# Designing an antibody against a bacterial DUF4258 protein

A phenylalanine sits in a loop beside a pair of aspartates, marking our site on a bacterial DUF4258 domain-containing protein. Nearby runs a helical stretch rich in arginine.

The target: MKLSDFIKKNIDLYQIEYRVHATRRMFQRNISEDEVEFVLVHGEIIENYTDDFPLPSVLVNGCTPAKNRLHLVVGINDSEKIIVVITAYNPSEEKWDMNFSRRKTK

The starting antibody Fv: VH: QVQLQQSGPRLVRPSQTLSLTCAISGDSIRNRDAYWSWIRQSPSRGLEWLGRTEGGSRPENDYAVSVKSRITVNPDTSRNQFTLQLNSVTPEDTALYYCARGPFDVNSDDFHYWGQGTLVTVSS VL: QSALTQPASVSGSPGQSITISCTGTSSDVESYYDFTWYQQHPDKAPKVLLYYDDFRESGVSSRFSGSKSGNTASLTISGLQAEDQADYHCSSEASSDTTVFGGGTKLTVL

Predicted structure:
């Protein structure tokens, strides 16, 4: 399931919140909130973490308009209509293949 | 207040498996915003990161190259703890072992919480 | 060997400022990310002072400050006090997604 299909239909219903750690990392890595939101809308869920604490979460893979590869880990609070950005990072070719959608075998 | 309590044997014979446990209170092993790590310290090598497991479900593990062939870090969600297993130990594995927790960040580990340490001696 | 180089020892007098350096030296690593500094007193676990190069951990005195230039991080302790005598470690995430530590610096307060 693509996150973008859900968000496109319901985007006005969700607030986006950032963990303090995520905000600090984004600032240091020059990842903007606009880039995160772009990937939330246009990206693809590549892993699903239904048993995460305190919220179920997903790993989203996408590209920004500037062609920077971005991974997002986000929690989904569907009852409160909040998407929590846990972290955002540029994935490495050392750990990922298939356009950064599949973990390499160790 | 997160606390990490270590347990395990302090003497292990060469060629055996070193096993240590880190019990977590004040947090959950499934916390997506956490990395759970093992670090050791010896006079000859100082602090040495050994490996980690991600918090949350379906964790990814990362291990130091020097021990990658011998190490396993396992989360135990039912007991809210994680373990270190280091196979085929030698006297060079004698060290003070720590477990630690830091925030989840694929590119960085900041170890904000540490266990009390377990001195493990590997000898005949 | 160690991918991060620290001086083995540093000394200072009460009230002075001292700086401890931590330099990434591995040719296989183009960038060192997000330096962390730890203080370790004898027989104690390390304690975080600074992370993300210069962000101070809650409860840590403002006498501790950090900076980074290129692959070199610096920890500065101003207004040196006797209880600052300890071992100081730096760490960083190398581009291989592994954590590396410096060799440690023993600070002596004279």
């Amino acid at each position: 399931m693509k996150l973008s299909d859900f968000i496109k239909k319901n985007i006005d219903l969700y607030q986006i919140e950032y963990r303090v750690h995520a905000t600090r990392r984004m600032f240091q890595r020059n990842i903007s909130e606009d880039e995160v939101e772009f990937v939330l809308v246009h990206g693809e869920i590549i892993e699903n973490y239904t048993d995460d604490f305190p919220l179920p979460s997903v790993l989203v893979n996408g590209c920004t308009p500037a062609k920077n590869r971005l991974h997002l880990v986000v929690g989904i609070n569907d009852s409160e209509k909040i998407i929590v950005v846990i972290t955002a990072y540029n994935p490495s070719e050392e750990k990922w293949d298939m356009n950064f959608s599949r973990r390499k075998t160790k | 207040q997160v606390q990490l309590q270590q347990s395990g044997p302090r003497l292990v014979r060469p060629s055996q498996t070193l096993s240590l446990t880190c019990a977590i209170s004040g947090d959950s092993i499934r916390n997506r915003d956490a990395y759970w790590s093992w670090i050791r310290q010896s006079p000859s090598r100082g602090l040495e990161w050994l490996g980690r497991t991600e918090g949350g479900s379906r964790p990814e593990n990362d291990y130091a190259v020097s021990v990658k062939s011998r190490i396993t870090v396992n989360p135990d969600t039912s007991r809210n703890q994680f373990t270190l297993q280091l196979n085929s130990v030698t006297p060079e594995d004698t060290a003070l072992y720590y477990c630690a927790r830091g925030p989840f960040d694929v590119n960085s580990d900041d170890f904000h919480y540490w266990g009390q340490g377990t001195l493990v001696t590997v000898s005949s | 060997q160690s991918a991060l180089t620290q001086p083995a020892s540093v000394s200072g007098s009460p009230g002075q400022s001292i700086t401890i350096s931590c330099t990434g030296t591995s040719s296989d690593v183009e960038s060192y990310y997000d330096f962390t500094w730890y203080q370790q007193h004898p027989d104690k676990a390390p304690k975080v002072l600074l992370y993300y190069d210069d962000f101070r951990e809650s409860g840590v005195s403002s006498r501790f400050s950090g900076s980074k230039s290129g692959n070199t991080a610096s920890l500065t302790i101003s207004g040196l006090q006797a209880e600052d005598q300890a071992d100081y470690h730096c760490s960083s995430e190398a581009s291989s997604d592994t954590t590396v530590f410096g060799g440690g610096t023993k600070l002596t307060v004279l």

Numbering is sequential along each chain. Antibody residues are labelled heavy or light, and all others belong to the target. Every structure and binding outcome here is computed rather than measured.

At the start, CDR-H1 lies against that phenylalanine, F53, while CDR-H2 meets the neighbouring D51 and D52. CDR-H3 and the light chain face the helix around H21, R24 and R25. Each mutant is built on the running best and compared with it.

1. Q: The claim is that heavy D33E makes a better binder than the starting design. Agree or disagree? A: Agree, it is predicted to bind far better. The CDR-H1 aspartate already forms a salt bridge with R19. Glutamate keeps that bridge and also packs against the arginine, probably thanks to its extra methylene. Elsewhere, heavy R58 pairs with E47, heavy F104 meets H21, and heavy E60 replaces heavy D62 as the partner of K95. This mutant becomes the running best.

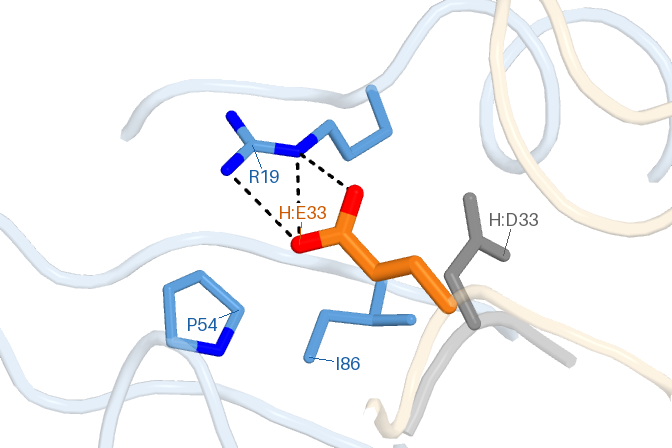
Heavy D33E beside R19, P54 and I86, with the old side chain gray, the new one orange and target residues blue. Dashes in these pictures mark polar contacts in a single prediction; a bond that most other predictions lack is treated as absent in the text.

2. Q: Would leaving light D34Q off the panel mean missing a better binder? A: No, predicted binding declines sharply. This CDR-L1 aspartate forms salt bridges with R24 and R25 and a hydrogen bond with Q28. Glutamine keeps no lasting contact and the pose shifts, suggesting that the negative charge anchors the light chain to the helix.

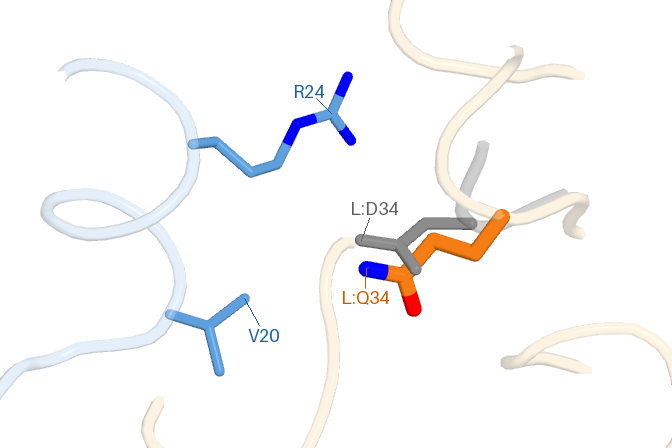
Light D34Q with V20 and R24, the old binder overlaid on the new pose.

3. Q: Does heavy N31V bring about stronger binding than the running best? A: No, modelled binding weakens. The CDR-H1 asparagine only grazes F53 and P54, whereas valine packs against F53. But the pose moves, heavy S28 leaves F53, and heavy R30 loses its backbone hydrogen bond to it. Those losses seem to outweigh the new hydrophobic contact.

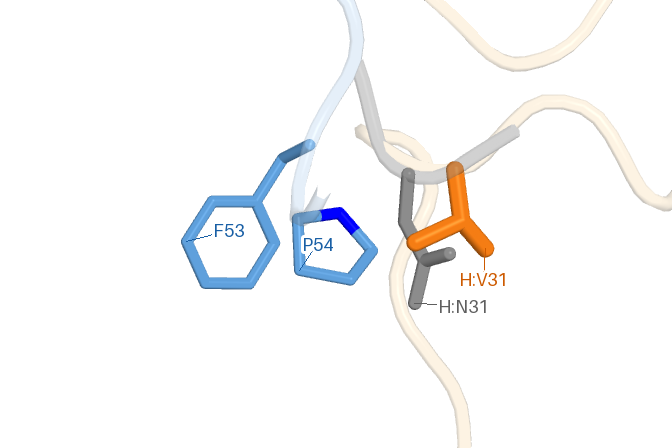
Heavy N31V beside F53 and P54.

4. Q: Is heavy N31M beneficial, detrimental or neutral? A: Strongly detrimental, by prediction. Methionine rests against both F53 and P54, which asparagine only brushes. Again the pose shifts and heavy S28 leaves F53, and this time heavy R32 loses its backbone hydrogen bond. Both hydrophobic replacements appear to gain contact by unsettling their neighbours.

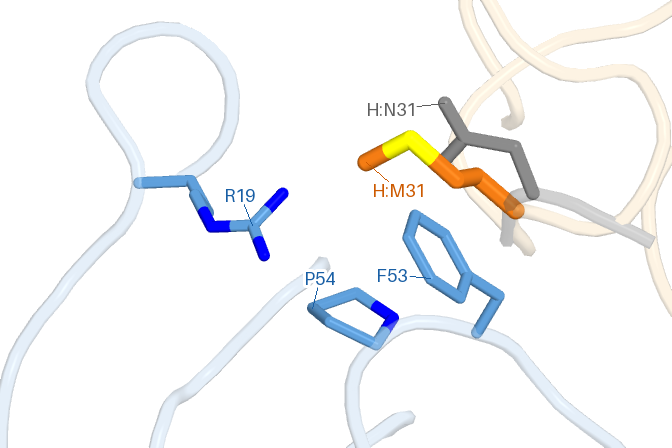
Heavy N31M with R19, F53 and P54.

5. Q: Does heavy R32I hold onto the target as well as the running best? A: No, it is expected to hold far less well. This CDR-H1 arginine lies against Y49, V73 and I86, forms a salt bridge with D52, and bonds to F53 backbone to backbone. Isoleucine has neither its reach nor its charge, a likely cause, though the mutant cannot be placed reliably enough to tell.

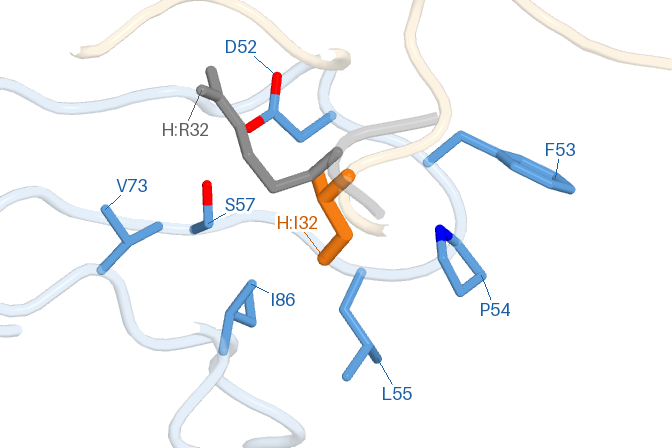
Heavy R32I among target residues including D52, F53, V73 and I86.

6. Q: I need a binder at least as good as the running best. Does heavy F104Y clear that bar? A: Yes, the predictions roughly match. The CDR-H3 phenylalanine sits against H21 and I86, while tyrosine, with its added hydroxyl, finds no stable contact. The contacts don't explain why that costs so little. Phenylalanine stays.

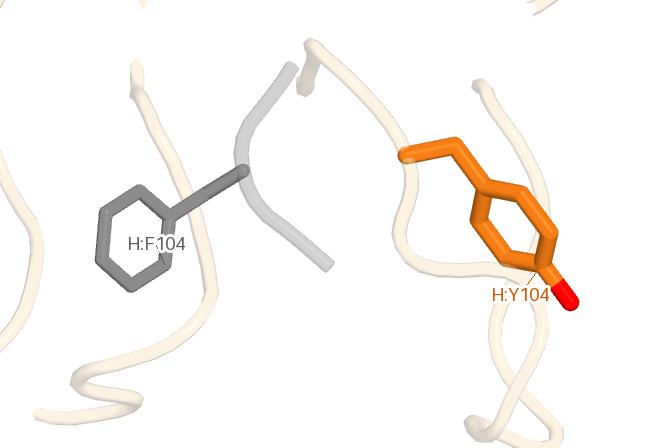
Heavy F104Y, the old binder overlaid on the new pose, with no target residue near enough to draw.

7. Q: The claim is that light T99W binds better than the running best. Agree or disagree? A: Disagree; computed binding is about equal. The CDR-L3 threonine has no consistent contact, and even tryptophan only skims R25. Light E93 gains a salt bridge with R25 while heavy V106 leaves V20, perhaps an even trade. The mutation is not kept.

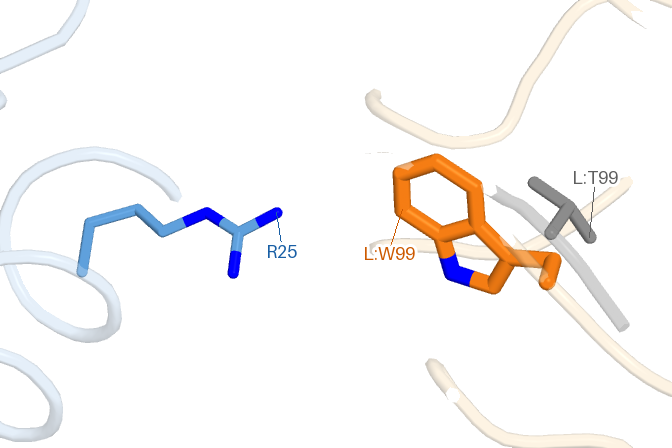
Light T99W beside R25.

8. Q: Would dropping heavy E33K mean missing a better binder? A: No, predicted binding falls steeply. Glutamate pairs with R19, and lysine would bring a positive charge to that same arginine. Repulsion is the natural inference, although this mutant has no trustworthy pose to inspect.

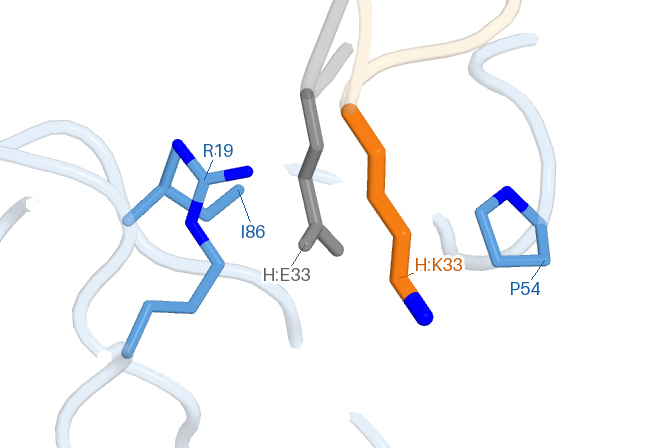
Heavy E33K with R19, P54 and I86.

9. Q: Does heavy R30A strengthen binding? A: No, binding is predicted to weaken. Alanine preserves the CDR-H1 backbone hydrogen bond with F53 but gives up the arginine's packing against D51. A long, positive side chain probably suits this acidic part of the loop.

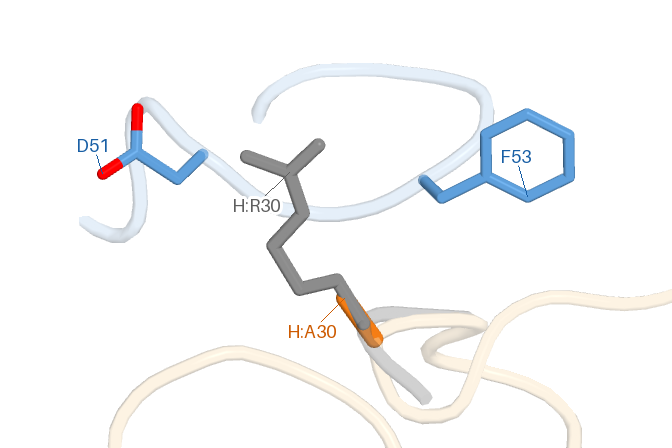
Heavy R30A beside D51 and F53.

10. Q: Which label fits heavy S57K: beneficial, detrimental or neutral? A: Detrimental, by a wide predicted margin. The CDR-H2 serine nestles against Y49 and hydrogen-bonds to D52 through both backbone and side chain. Lysine makes only glancing contact with Y49, D51 and D52. A complementary charge apparently cannot replace short, well-placed hydrogen bonds.

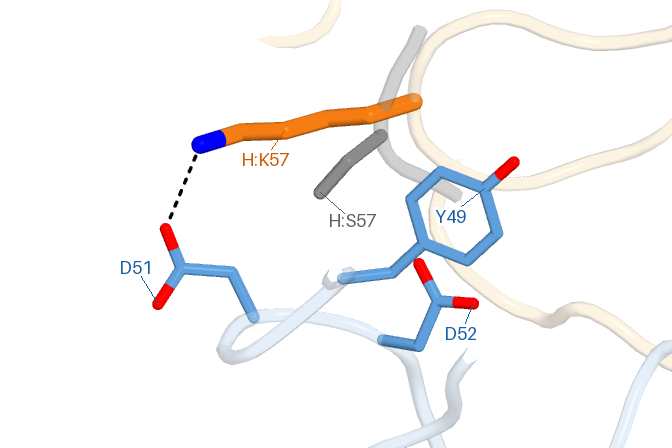
Heavy S57K with Y49, D51 and D52.

11. Q: Does heavy E33Q hold on as well as the running best? A: No, its modelled hold is weaker. Glutamine packs against R19 and I86, but a hydrogen bond replaces the salt bridge to R19. Since it is nearly the same size as glutamate, the comparison points to charge mattering alongside length.

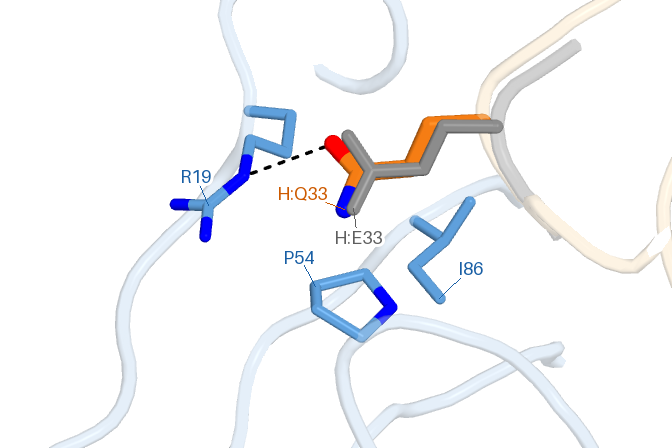
Heavy E33Q beside R19, P54 and I86.

12. Q: Is heavy G56H at least as good as the running best? A: No, it is predicted to fall far short. This CDR-H2 glycine hardly touches D52, and the histidine mutant's placement is too uncertain to read contacts from. The loop may need glycine's small size or the backbone angles it allows.

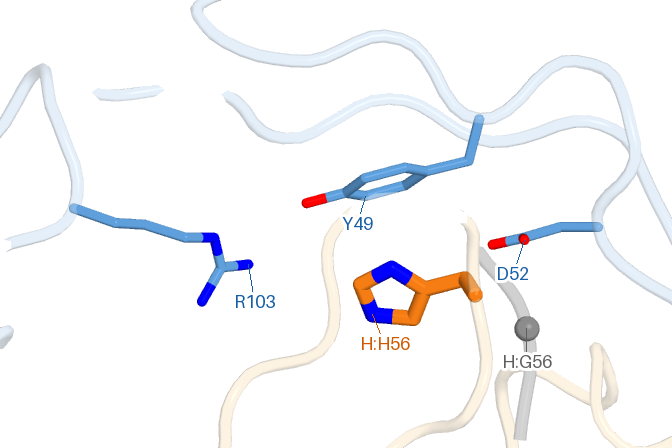
Heavy G56H with Y49, D52 and R103.

13. Q: The claim is that heavy S57Y improves on the running best. Agree or disagree? A: Disagree; computed binding is far worse. Tyrosine keeps contact with Y49 and gains a backbone hydrogen bond to R103, but serine's bonds to D52 disappear and heavy R58 comes off Y49. As with lysine, losing the bonds to D52 is a plausible cause.

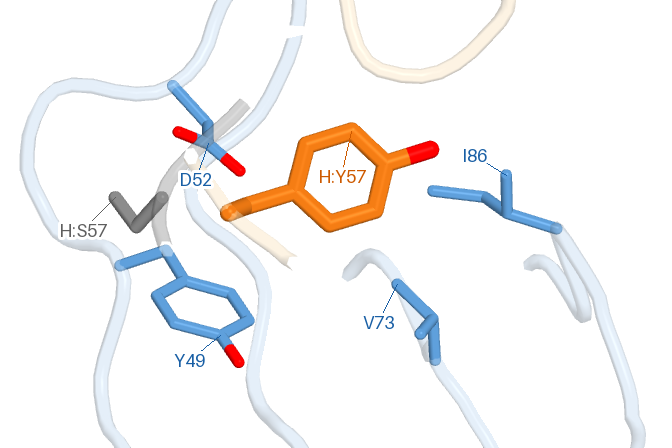
Heavy S57Y with Y49, D52, V73 and I86, the old binder overlaid on the new pose.

14. Q: Would leaving out light A94L mean missing a better binder? A: Yes, it is predicted to bind better. Neither alanine nor leucine at this CDR-L3 position touches the target consistently, so the contacts don't explain the gain. Leucine might steady the antibody's own loops, but that is a guess. This mutant, which also carries heavy D33E, becomes the running best.

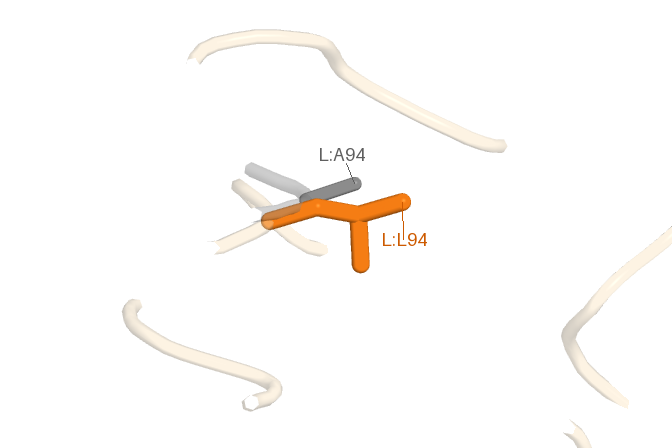
Light A94L, with no target residue near enough to draw.

15. Q: Does heavy G56Y bring about stronger binding than the running best? A: No, modelled binding weakens greatly. Where glycine just brushes D52, tyrosine packs against Y49. Despite gains elsewhere, heavy S57 loses its backbone hydrogen bond to D52, heavy R58 its packing against E47, and heavy S28 its contact with F53. Together with the histidine mutant, this suggests that the loop tolerates bulk poorly here.

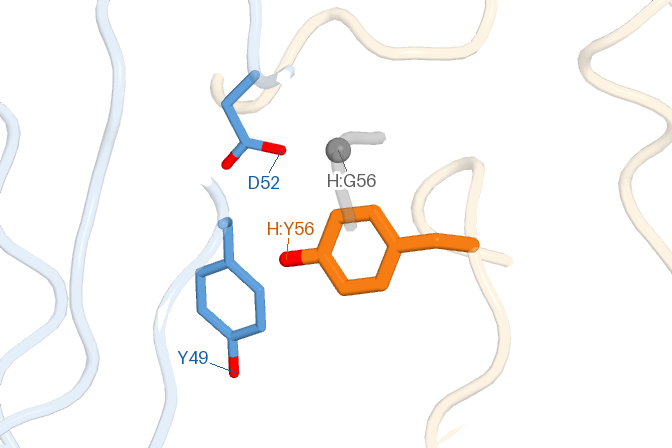
Heavy G56Y with Y49 and D52, the old binder overlaid on the new pose.

16. Q: Is light F55I beneficial, detrimental or neutral? A: About neutral, by prediction. The CDR-L2 phenylalanine leans on V20, while isoleucine makes no lasting contact. That hydrophobic touch seems to contribute little, and the running best is unchanged.

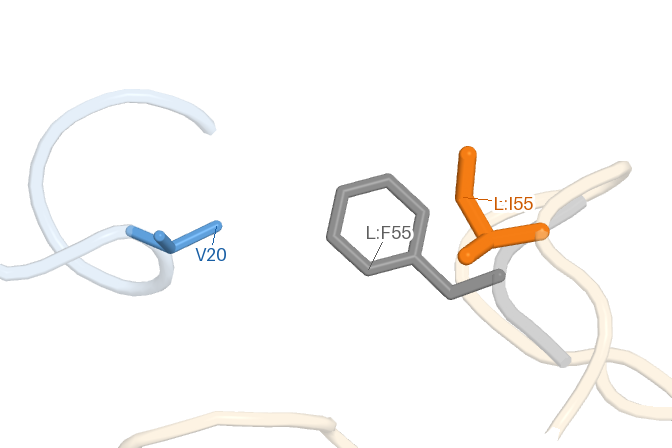
Light F55I beside V20.

17. Q: Does light Y33Q hold onto the target as well as the running best? A: No, it is expected to hold less well. The CDR-L1 tyrosine lies against R25 and Q28, whereas glutamine scarcely reaches Q28. Light D34 also stops packing against R24. The broad ring probably covers this part of the helix in a way a flexible amide cannot.

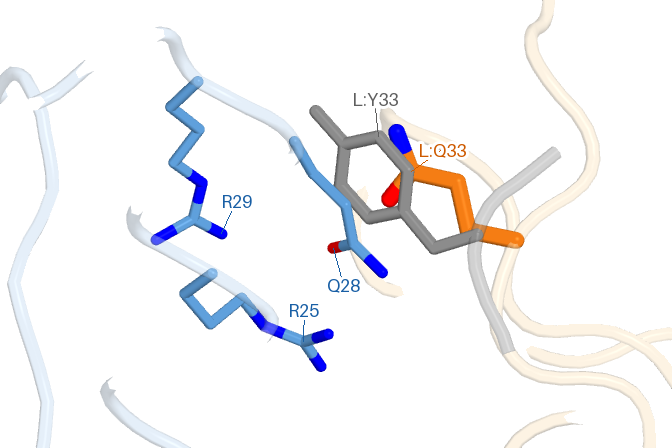
Light Y33Q with R25, Q28 and R29.

The best design overall is heavy D33E/light A94L. It has a confidently modelled interface and is predicted to bind far better than the start.

Its sequence: VH: QVQLQQSGPRLVRPSQTLSLTCAISGDSIRNREAYWSWIRQSPSRGLEWLGRTEGGSRPENDYAVSVKSRITVNPDTSRNQFTLQLNSVTPEDTALYYCARGPFDVNSDDFHYWGQGTLVTVSS VL: QSALTQPASVSGSPGQSITISCTGTSSDVESYYDFTWYQQHPDKAPKVLLYYDDFRESGVSSRFSGSKSGNTASLTISGLQAEDQADYHCSSELSSDTTVFGGGTKLTVL

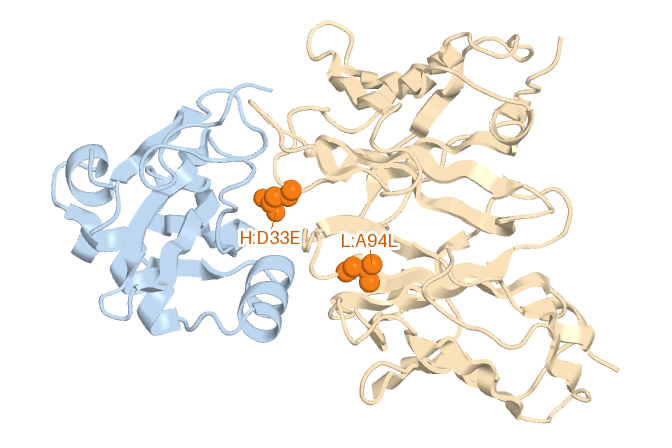
The final complex, with the target pale blue, the binder pale orange and the side chains that differ from the start as orange spheres.

So what does this target want? Along its arginine-rich stretch, the predictions favor acidic partners: glutamate at heavy 33 for R19, and aspartate at light 34 for R24 and R25, with a tyrosine ring beside it at light 33. They also prefer leucine to alanine at light 94, for reasons the contacts leave open.

Around the loop from Y49 to F53, the predictions favor arginines at heavy 30 and heavy 32, whose side chains meet D51 and D52 while their backbones bond to F53. Small residues complete the fit: asparagine at heavy 31, glycine at heavy 56, and serine at heavy 57 to hydrogen-bond with D52. Heavy 104, light 55 and light 99 each tolerate the one replacement tried.

The changes to avoid are neutralizing or reversing the key acids, shortening the CDR-H1 arginines, giving up the ring at light 33, and putting hydrophobic or bulky side chains in the small positions. In these models, extra packing against the target loop does not pay when it displaces the hydrogen bonds already there.